# Weighing substitutions in a minibinder against a cupin protein

The starting design is a helical minibinder of 93 residues that sits against a cupin type-2 domain-containing protein from the fungal family Nectriaceae.

Target sequence: MLSEATPLPPVNRYITTHDTNGKAIWDTSLPVEVPSQRSGGFTMHTSYVNTQSSPDHNDDADLESYRENLVESDVAPVSGSVLRVVDFWPGFPAVLHRTASVDYGIVLDGEVECILDDGASRTFKRGDIVIQRGTIHAWKNTSKEVARICFTLLPTPSIKIQGKELEVHHLSDFGRLAEEYTV

Starting binder: GLAEIVEKQLDKLSKKEQNELKNIQIEYMKKYPIEDLEEMVEENAEEIMKKPAVKKLYDMVEKDAGRPLDEEEVLTVLRLILSMYWAEMVAQF

Structure prediction before any mutation:
Amino acid sequence: MLSEATPLPPVNRYITTHDTNGKAIWDTSLPVEVPSQRSGGFTMHTSYVNTQSSPDHNDDADLESYRENLVESDVAPVSGSVLRVVDFWPGFPAVLHRTASVDYGIVLDGEVECILDDGASRTFKRGDIVIQRGTIHAWKNTSKEVARICFTLLPTPSIKIQGKELEVHHLSDFGRLAEEYTV
Amino acid sequence: GLAEIVEKQLDKLSKKEQNELKNIQIEYMKKYPIEDLEEMVEENAEEIMKKPAVKKLYDMVEKDAGRPLDEEEVLTVLRLILSMYWAEMVAQF
Repeated sequence: MLSEATPLPPVNRYITTHDTNGKAIWDTSLPVEVPSQRSGGFTMHTSYVNTQSSPDHNDDADLESYRENLVESDVAPVSGSVLRVVDFWPGFPAVLHRTASVDYGIVLDGEVECILDDGASRTFKRGDIVIQRGTIHAWKNTSKEVARICFTLLPTPSIKIQGKELEVHHLSDFGRLAEEYTV
Repeated sequence: GLAEIVEKQLDKLSKKEQNELKNIQIEYMKKYPIEDLEEMVEENAEEIMKKPAVKKLYDMVEKDAGRPLDEEEVLTVLRLILSMYWAEMVAQF
């Protein structure tokens, strides 16, 4: 049964652009309230995606690319950059995983634990910044309140230690982890 | 094993069918935290299997396995179907 903690307010997103005369204006083509969905102990708010590391603002090419790919943005691998706000509901379980990215996490509300290898962990509160450089990690919320983290992810090459590439987790790996978790 | 078979057969479905499976997972995960996945599947197995996209994927998995699946294997396949988009999303942060 999902937690009955008080939900946090919606995430609002404001995007700038230009009119045909080059004046700075506010975009109105995307909703201000970021669509969100609570799922299995978290709520995902994918707030913006760039498909290239150097976004092209000409003719709104970057904005159009995001608009055309909204459905896939929650699950597609990072190819340029991703801005996501994630709510962790009380009891959110630790599931260790790795992505080939540098992740900037800024805690906006509540508190959350980040767990690395061998139980190495830290608890973070509002205003703290977590920088993950392709490390295996898990988020855990042992508090009684919802926690919120704003993430920006940028793709990186895979990491090699002593010539061996560190494992990046795939869907089938999580399928096995979920199966083992439910035993 | 079964996880690899499920993933392989999922990739053969149309985008419409894959979206239907995602939406089914989302519907159930609004009520259940991931740690209750076993309970969720056990309480809803008959209803879940009646959904056309689930039944189609299940049948494809059983055919690829080359044998009938026993009761526990059926529940395992349903757990995989209902959790793999959750897992894919979690991998993004």

All structures and binding changes here are computed predictions, unconfirmed by measurement.

Binder helix 5 supplies much of the interface, with W86, M89 and V90 gathered around target F42. Just beyond it, the terminal F93 sits in a pocket formed by target F42, M44, V86, F88 and F151. Helix 1 meets target L171, S172 and R176, while helix 2 lies along target Q37, S39 and G40.

Each mutant is made from the baseline, meaning the best design so far, and compared with it. Substitutions are always in the binder.

## 1. A3L

Binder A3, in helix 1, only grazes target S172 and R176. Is the A3L mutant predicted to bind better, worse or the same as the baseline?

Result: About the same, so the baseline stays. Leucine rests against both target residues, but a hydrophobic side chain probably gains little from such polar partners.

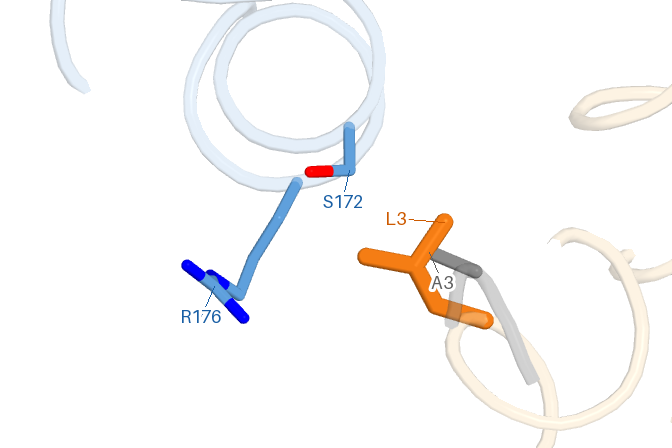
A3L beside target S172 and R176, with the old side chain gray, the new one orange and target residues blue. These views use one predicted model apiece and draw its polar contacts as dashes; the discussion ignores those that don't recur across predictions.

## 2. P33G

Binder P33, in the loop between helices 2 and 3, lies against target M1 and L2. Which way does P33G shift predicted affinity?

Result: Steeply downward, and proline is kept. The mutant cannot be placed reliably on the target, so its contacts are unknown. Glycine removes the ring and frees the backbone, perhaps more than this baseline can tolerate.

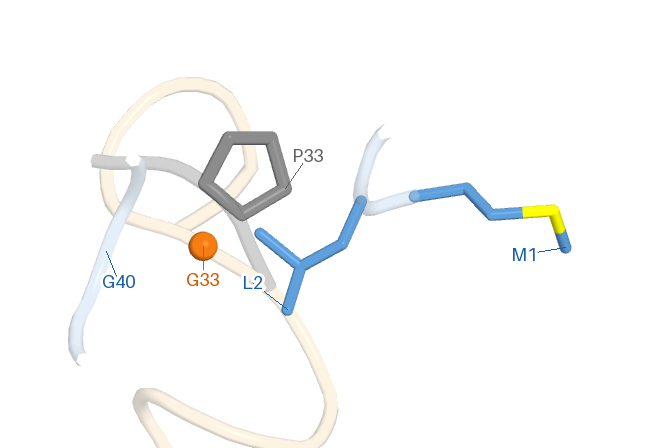
P33G laid onto the earlier design's pose, near target M1, L2 and G40.

## 3. E35K

Binder E35, in helix 3, has no consistent contact with the target. Does E35K improve predicted binding over the baseline?

Result: No, predicted binding declines sharply, and the substitution is dropped. No dependable bound arrangement emerges, and contacts do not explain the loss. One possibility is that reversing the charge unsettles the start of the helix, where acidic residues are generally favorable.

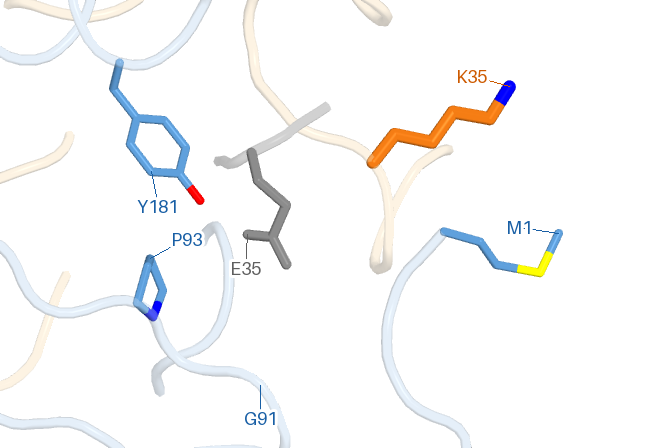
E35K laid onto the earlier design's pose, with target M1, G91, P93 and Y181.

## 4. L57V and E88K

Binder L57, in helix 4, makes no lasting target contact, while E88, in helix 5, leans on target V75. Is a mutant with both L57V and E88K expected to bind better, worse or the same?

Result: Better in the prediction, and both substitutions enter the baseline. V57 still has no regular partner on the target, and K88 stays against target V75. Elsewhere, binder K15 gains a salt bridge to target E72, and binder Y85 meets target V75. Lysine may suit a target loop carrying the acidic E72 and D74, but neither substitution is tested alone, so neither can take the credit.

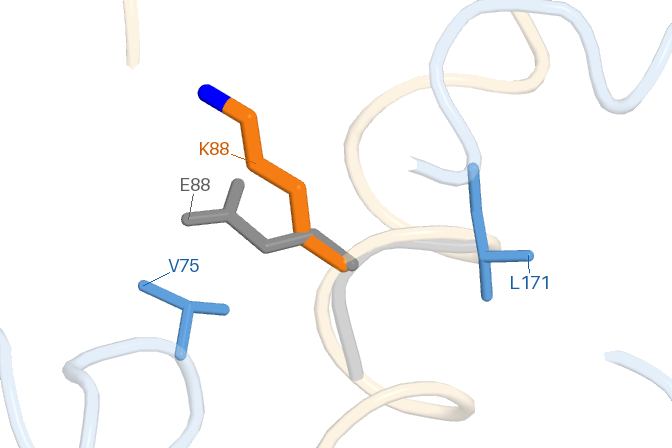
E88K with target V75 and L171.

## 5. P33A

In this baseline, the binder's loop residue P33 rests on target M1. In which direction does P33A move modelled affinity?

Result: Downward, so proline stays. Alanine touches target L2 instead. Binder D36 gains a hydrogen bond to the backbone of target M1, and binder Q92 one to target R84, while binder Y85 leaves target V75. The added bonds may not make up for a looser loop at this stage of the design.

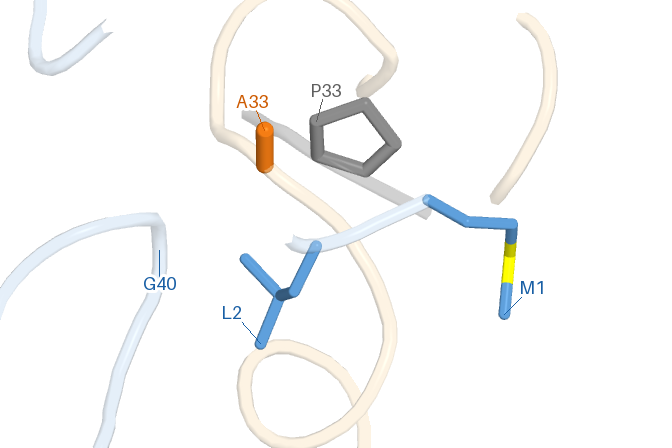
P33A near target M1, L2 and G40.

## 6. L80R

Binder L80, in helix 5, lightly brushes target G175 and R176. Compared with the baseline, is L80R predicted to bind more tightly?

Result: No, computed binding declines, and leucine remains. Arginine lies against target S172 and hydrogen-bonds to its backbone. Binder K22 also gains a salt bridge to target D74, and binder W86 a hydrogen bond to the backbone of target S39. However, the new positive charge sits close to target R176, and repulsion plausibly outweighs these gains.

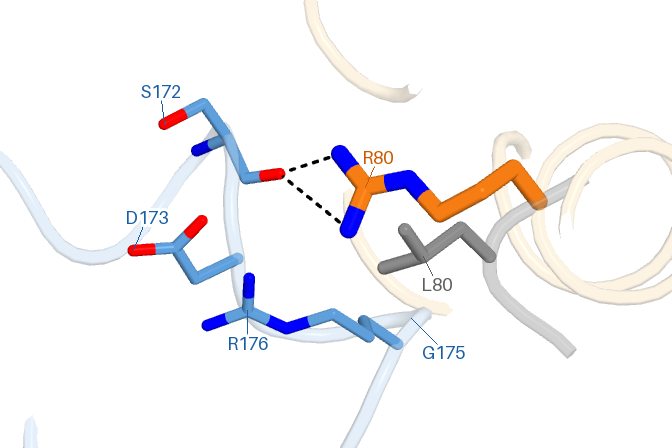
L80R among target S172, D173, G175 and R176.

## 7. S83L

Binder S83 is a small polar residue in helix 5 with no persistent target contact. Should S83L make predicted binding better, worse or the same?

Result: Better, and S83L joins the baseline. Leucine reaches L177 and A178 in a target helix, and the binder shifts position. Binder M29 gains a backbone hydrogen bond with target G40, while binder K30 and I34 meet target R38 and Y181, respectively. The salt bridge from binder K15 is lost, as are the contacts of binder Y85 with target V75 and binder W86 with target P93. Covering a hydrophobic patch is the likely benefit, though the shift may contribute.

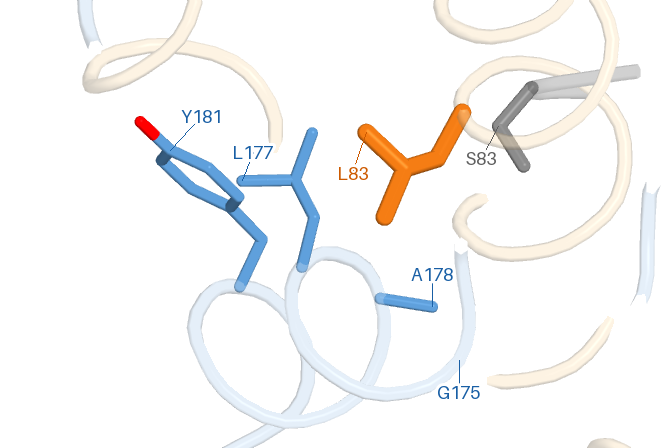
S83L with target G175, L177, A178 and Y181.

## 8. F93I

The binder's terminal F93 nestles among target F42, M44, V86, F88, F92 and F151, and its backbone hydrogen-bonds to target H137 and W139. Which way is F93I expected to shift affinity?

Result: Downward in the model, so phenylalanine is retained. Isoleucine keeps the hydrogen bonds but touches only target V86, F88 and F151. Binder M89 also loses target Q37 and M44, and binder Q92 loses target M44. The shorter, branched side chain probably fills the pocket less well than a flat aromatic ring.

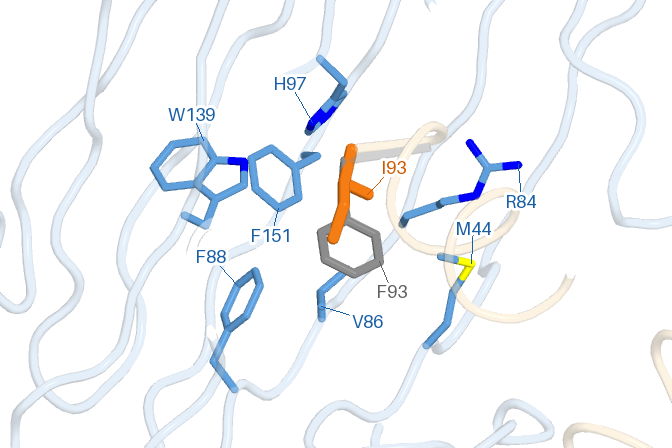
F93I among target M44, R84, V86, F88, H97, W139 and F151.

## 9. E7V

Binder E7, in helix 1, contacts target L171 and S172, with hydrogen bonds to the serine's side chain and backbone. Does E7V improve computed binding?

Result: No, predicted binding is on a par, and the baseline stands. Valine gives up those bonds and sits against target S172 and G175. Meanwhile, binder K22 forms a salt bridge with target E72, binder M84 meets target G175, and binder Q92 hydrogen-bonds to the backbone of target S73. These gains may compensate, or the original bonds may be worth little in competition with water.

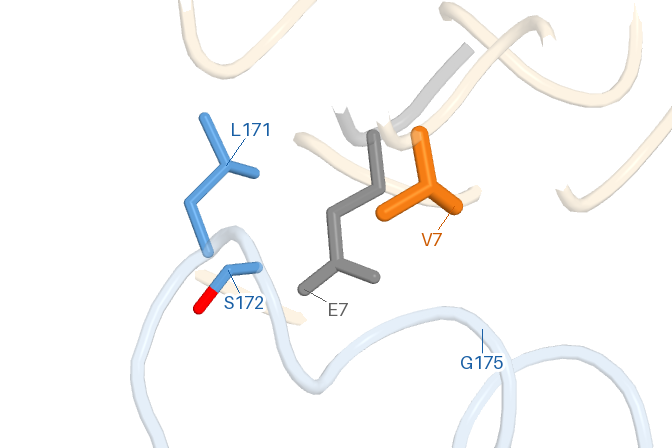
E7V beside target L171, S172 and G175.

## 10. L10M

Binder L10, in helix 1, makes only glancing contact with target L171. Is L10M modelled as a better, worse or equivalent binder?

Result: Worse, and it is not carried forward. Methionine finds no stable contact with the target. Losing so faint a contact hardly explains the outcome, and the more flexible side chain may instead fit less well within the binder itself.

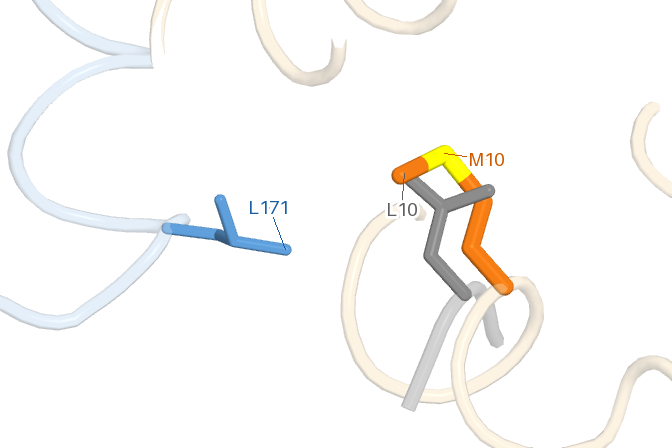
L10M with target L171.

## 11. E38P

Binder E38, in helix 3, skims target Y181, T182 and V183. In which direction does E38P take predicted affinity?

Result: Upward, and this mutant becomes the baseline. Proline settles against target Y181. Binder Y32 gains a backbone hydrogen bond with target G40 and binder L80 reaches target A178, although binder F93 loses target F92. Proline often disrupts helices but can fit near their beginnings. Here it may stiffen the backbone while offering the tyrosine ring a nonpolar surface.

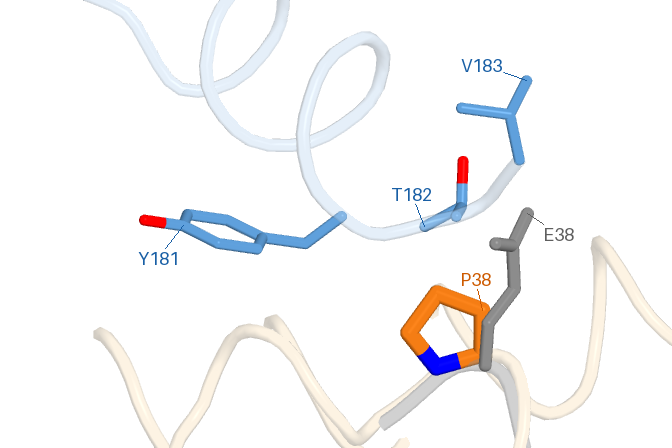
E38P near target Y181, T182 and V183.

## 12. F93L

At the binder's tip, F93 now contacts target F42, M44, V86, F88 and F151, with backbone hydrogen bonds to target H137 and W139. Is binding expected to improve with F93L?

Result: No, it is predicted to decline, and F93 stays. Leucine preserves the hydrogen bonds and most pocket contacts but misses target F151. Binder A91 and Q92 lose target H97 and M44, respectively, while binder K88 regains target V75. Taken with F93I, this suggests that the pocket needs the ring's size and shape as well as its hydrophobicity.

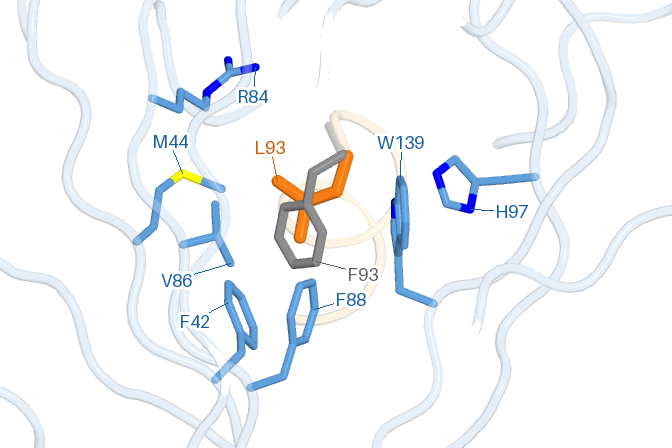
F93L among target F42, M44, R84, V86, F88, H97 and W139.

## 13. M84Y

Binder M84, in helix 5, presses against target F174. Is predicted binding better, worse or the same with M84Y?

Result: About the same, so methionine remains. Tyrosine keeps the contact with target F174 and adds target L171. The site appears to accept either bulky side chain, with no evident reward for the extra contact.

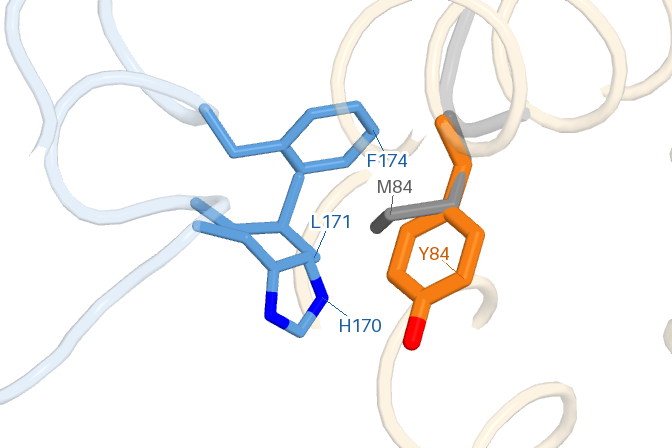
M84Y beside target H170, L171 and F174.

## 14. P33G

Binder P33 sits against target M1 and L2, in a baseline that now carries E38P, L57V, S83L and E88K. Which way does P33G move computed affinity here?

Result: Neither way; predicted affinity is about unchanged, and the baseline keeps proline. Glycine only brushes target M1, L2, G40 and G41, while binder Y32 gains a backbone hydrogen bond with target G41. The same substitution is very costly in mutant 2, so its effect depends on the rest of the binder. The accumulated substitutions may hold this region well enough to make the ring dispensable.

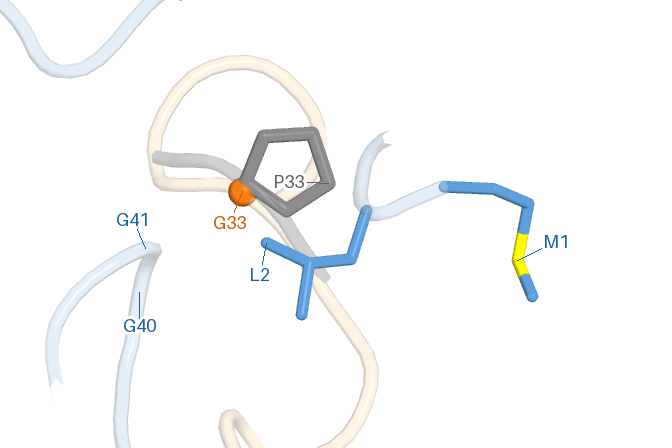
P33G near target M1, L2, G40 and G41.

## 15. W86Y and M89F

In helix 5, binder W86 lies against target S39, G40, F42, F92 and V95 and hydrogen-bonds to the backbone of target G40. Binder M89 touches target Q37, F42 and M44. Do W86Y and M89F together improve predicted binding?

Result: No, modelled binding falls sharply, and the baseline is unchanged. The mutant has no trustworthy placement on the target. Tyrosine may fail to match tryptophan's broad surface and hydrogen bond, or rigid phenylalanine may crowd a space that suits flexible methionine. The two effects cannot be separated.

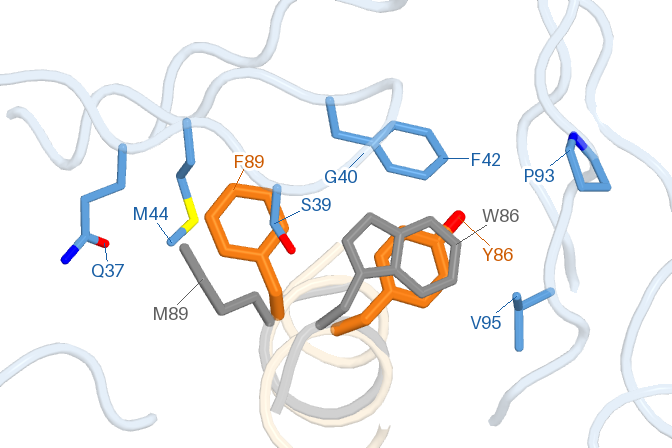
W86Y and M89F laid onto the earlier design's pose, with target Q37, S39, G40, F42, M44, P93 and V95.

## Which design ranks highest?

Mutant 11, carrying E38P, L57V, S83L and E88K, is the best overall. It is predicted to bind far better than the starting design, and its interface is modelled with confidence.

Final binder: GLAEIVEKQLDKLSKKEQNELKNIQIEYMKKYPIEDLPEMVEENAEEIMKKPAVKKVYDMVEKDAGRPLDEEEVLTVLRLILLMYWAKMVAQF

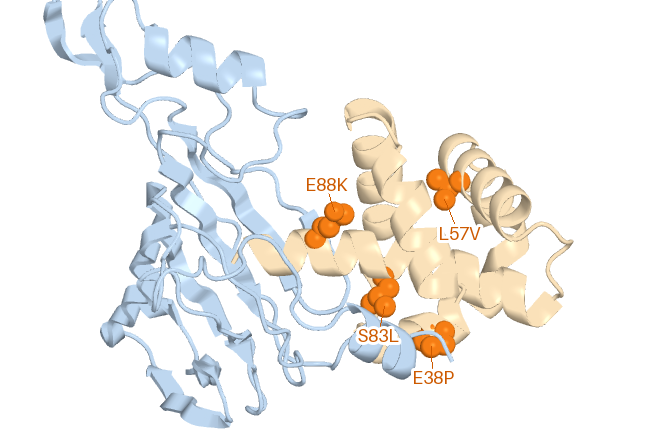
The final complex, with the target pale blue, the binder pale orange and side chains that differ from the start as orange spheres.

## What does this target want from a binder?

The predictions favor a hydrophobic face on helix 5, followed by phenylalanine at position 93 to fill the target's pocket while its backbone bonds to target H137 and W139. Around target F42, they favor keeping the binder's W86 and M89 as a pair, alongside V90. Against the target helix bearing F174, L177, A178 and Y181, they favor leucines at binder positions 80 and 83, with methionine or tyrosine at 84 and proline at 38.

Binder M29 and Y32 add backbone hydrogen bonds to target G40. Binder V57 and K88 are supported only in combination, and positions 3 and 7 tolerate the hydrophobic replacements tried without benefiting from them.

The predictions argue against leucine or isoleucine at binder position 93, and against a positive charge at 80, near target R176. They also disfavor lysine at 35 and methionine at 10, though the residues these replace have little target contact when tested. Proline is the safer choice at 33, since glycine is tolerated there only in the most improved baseline.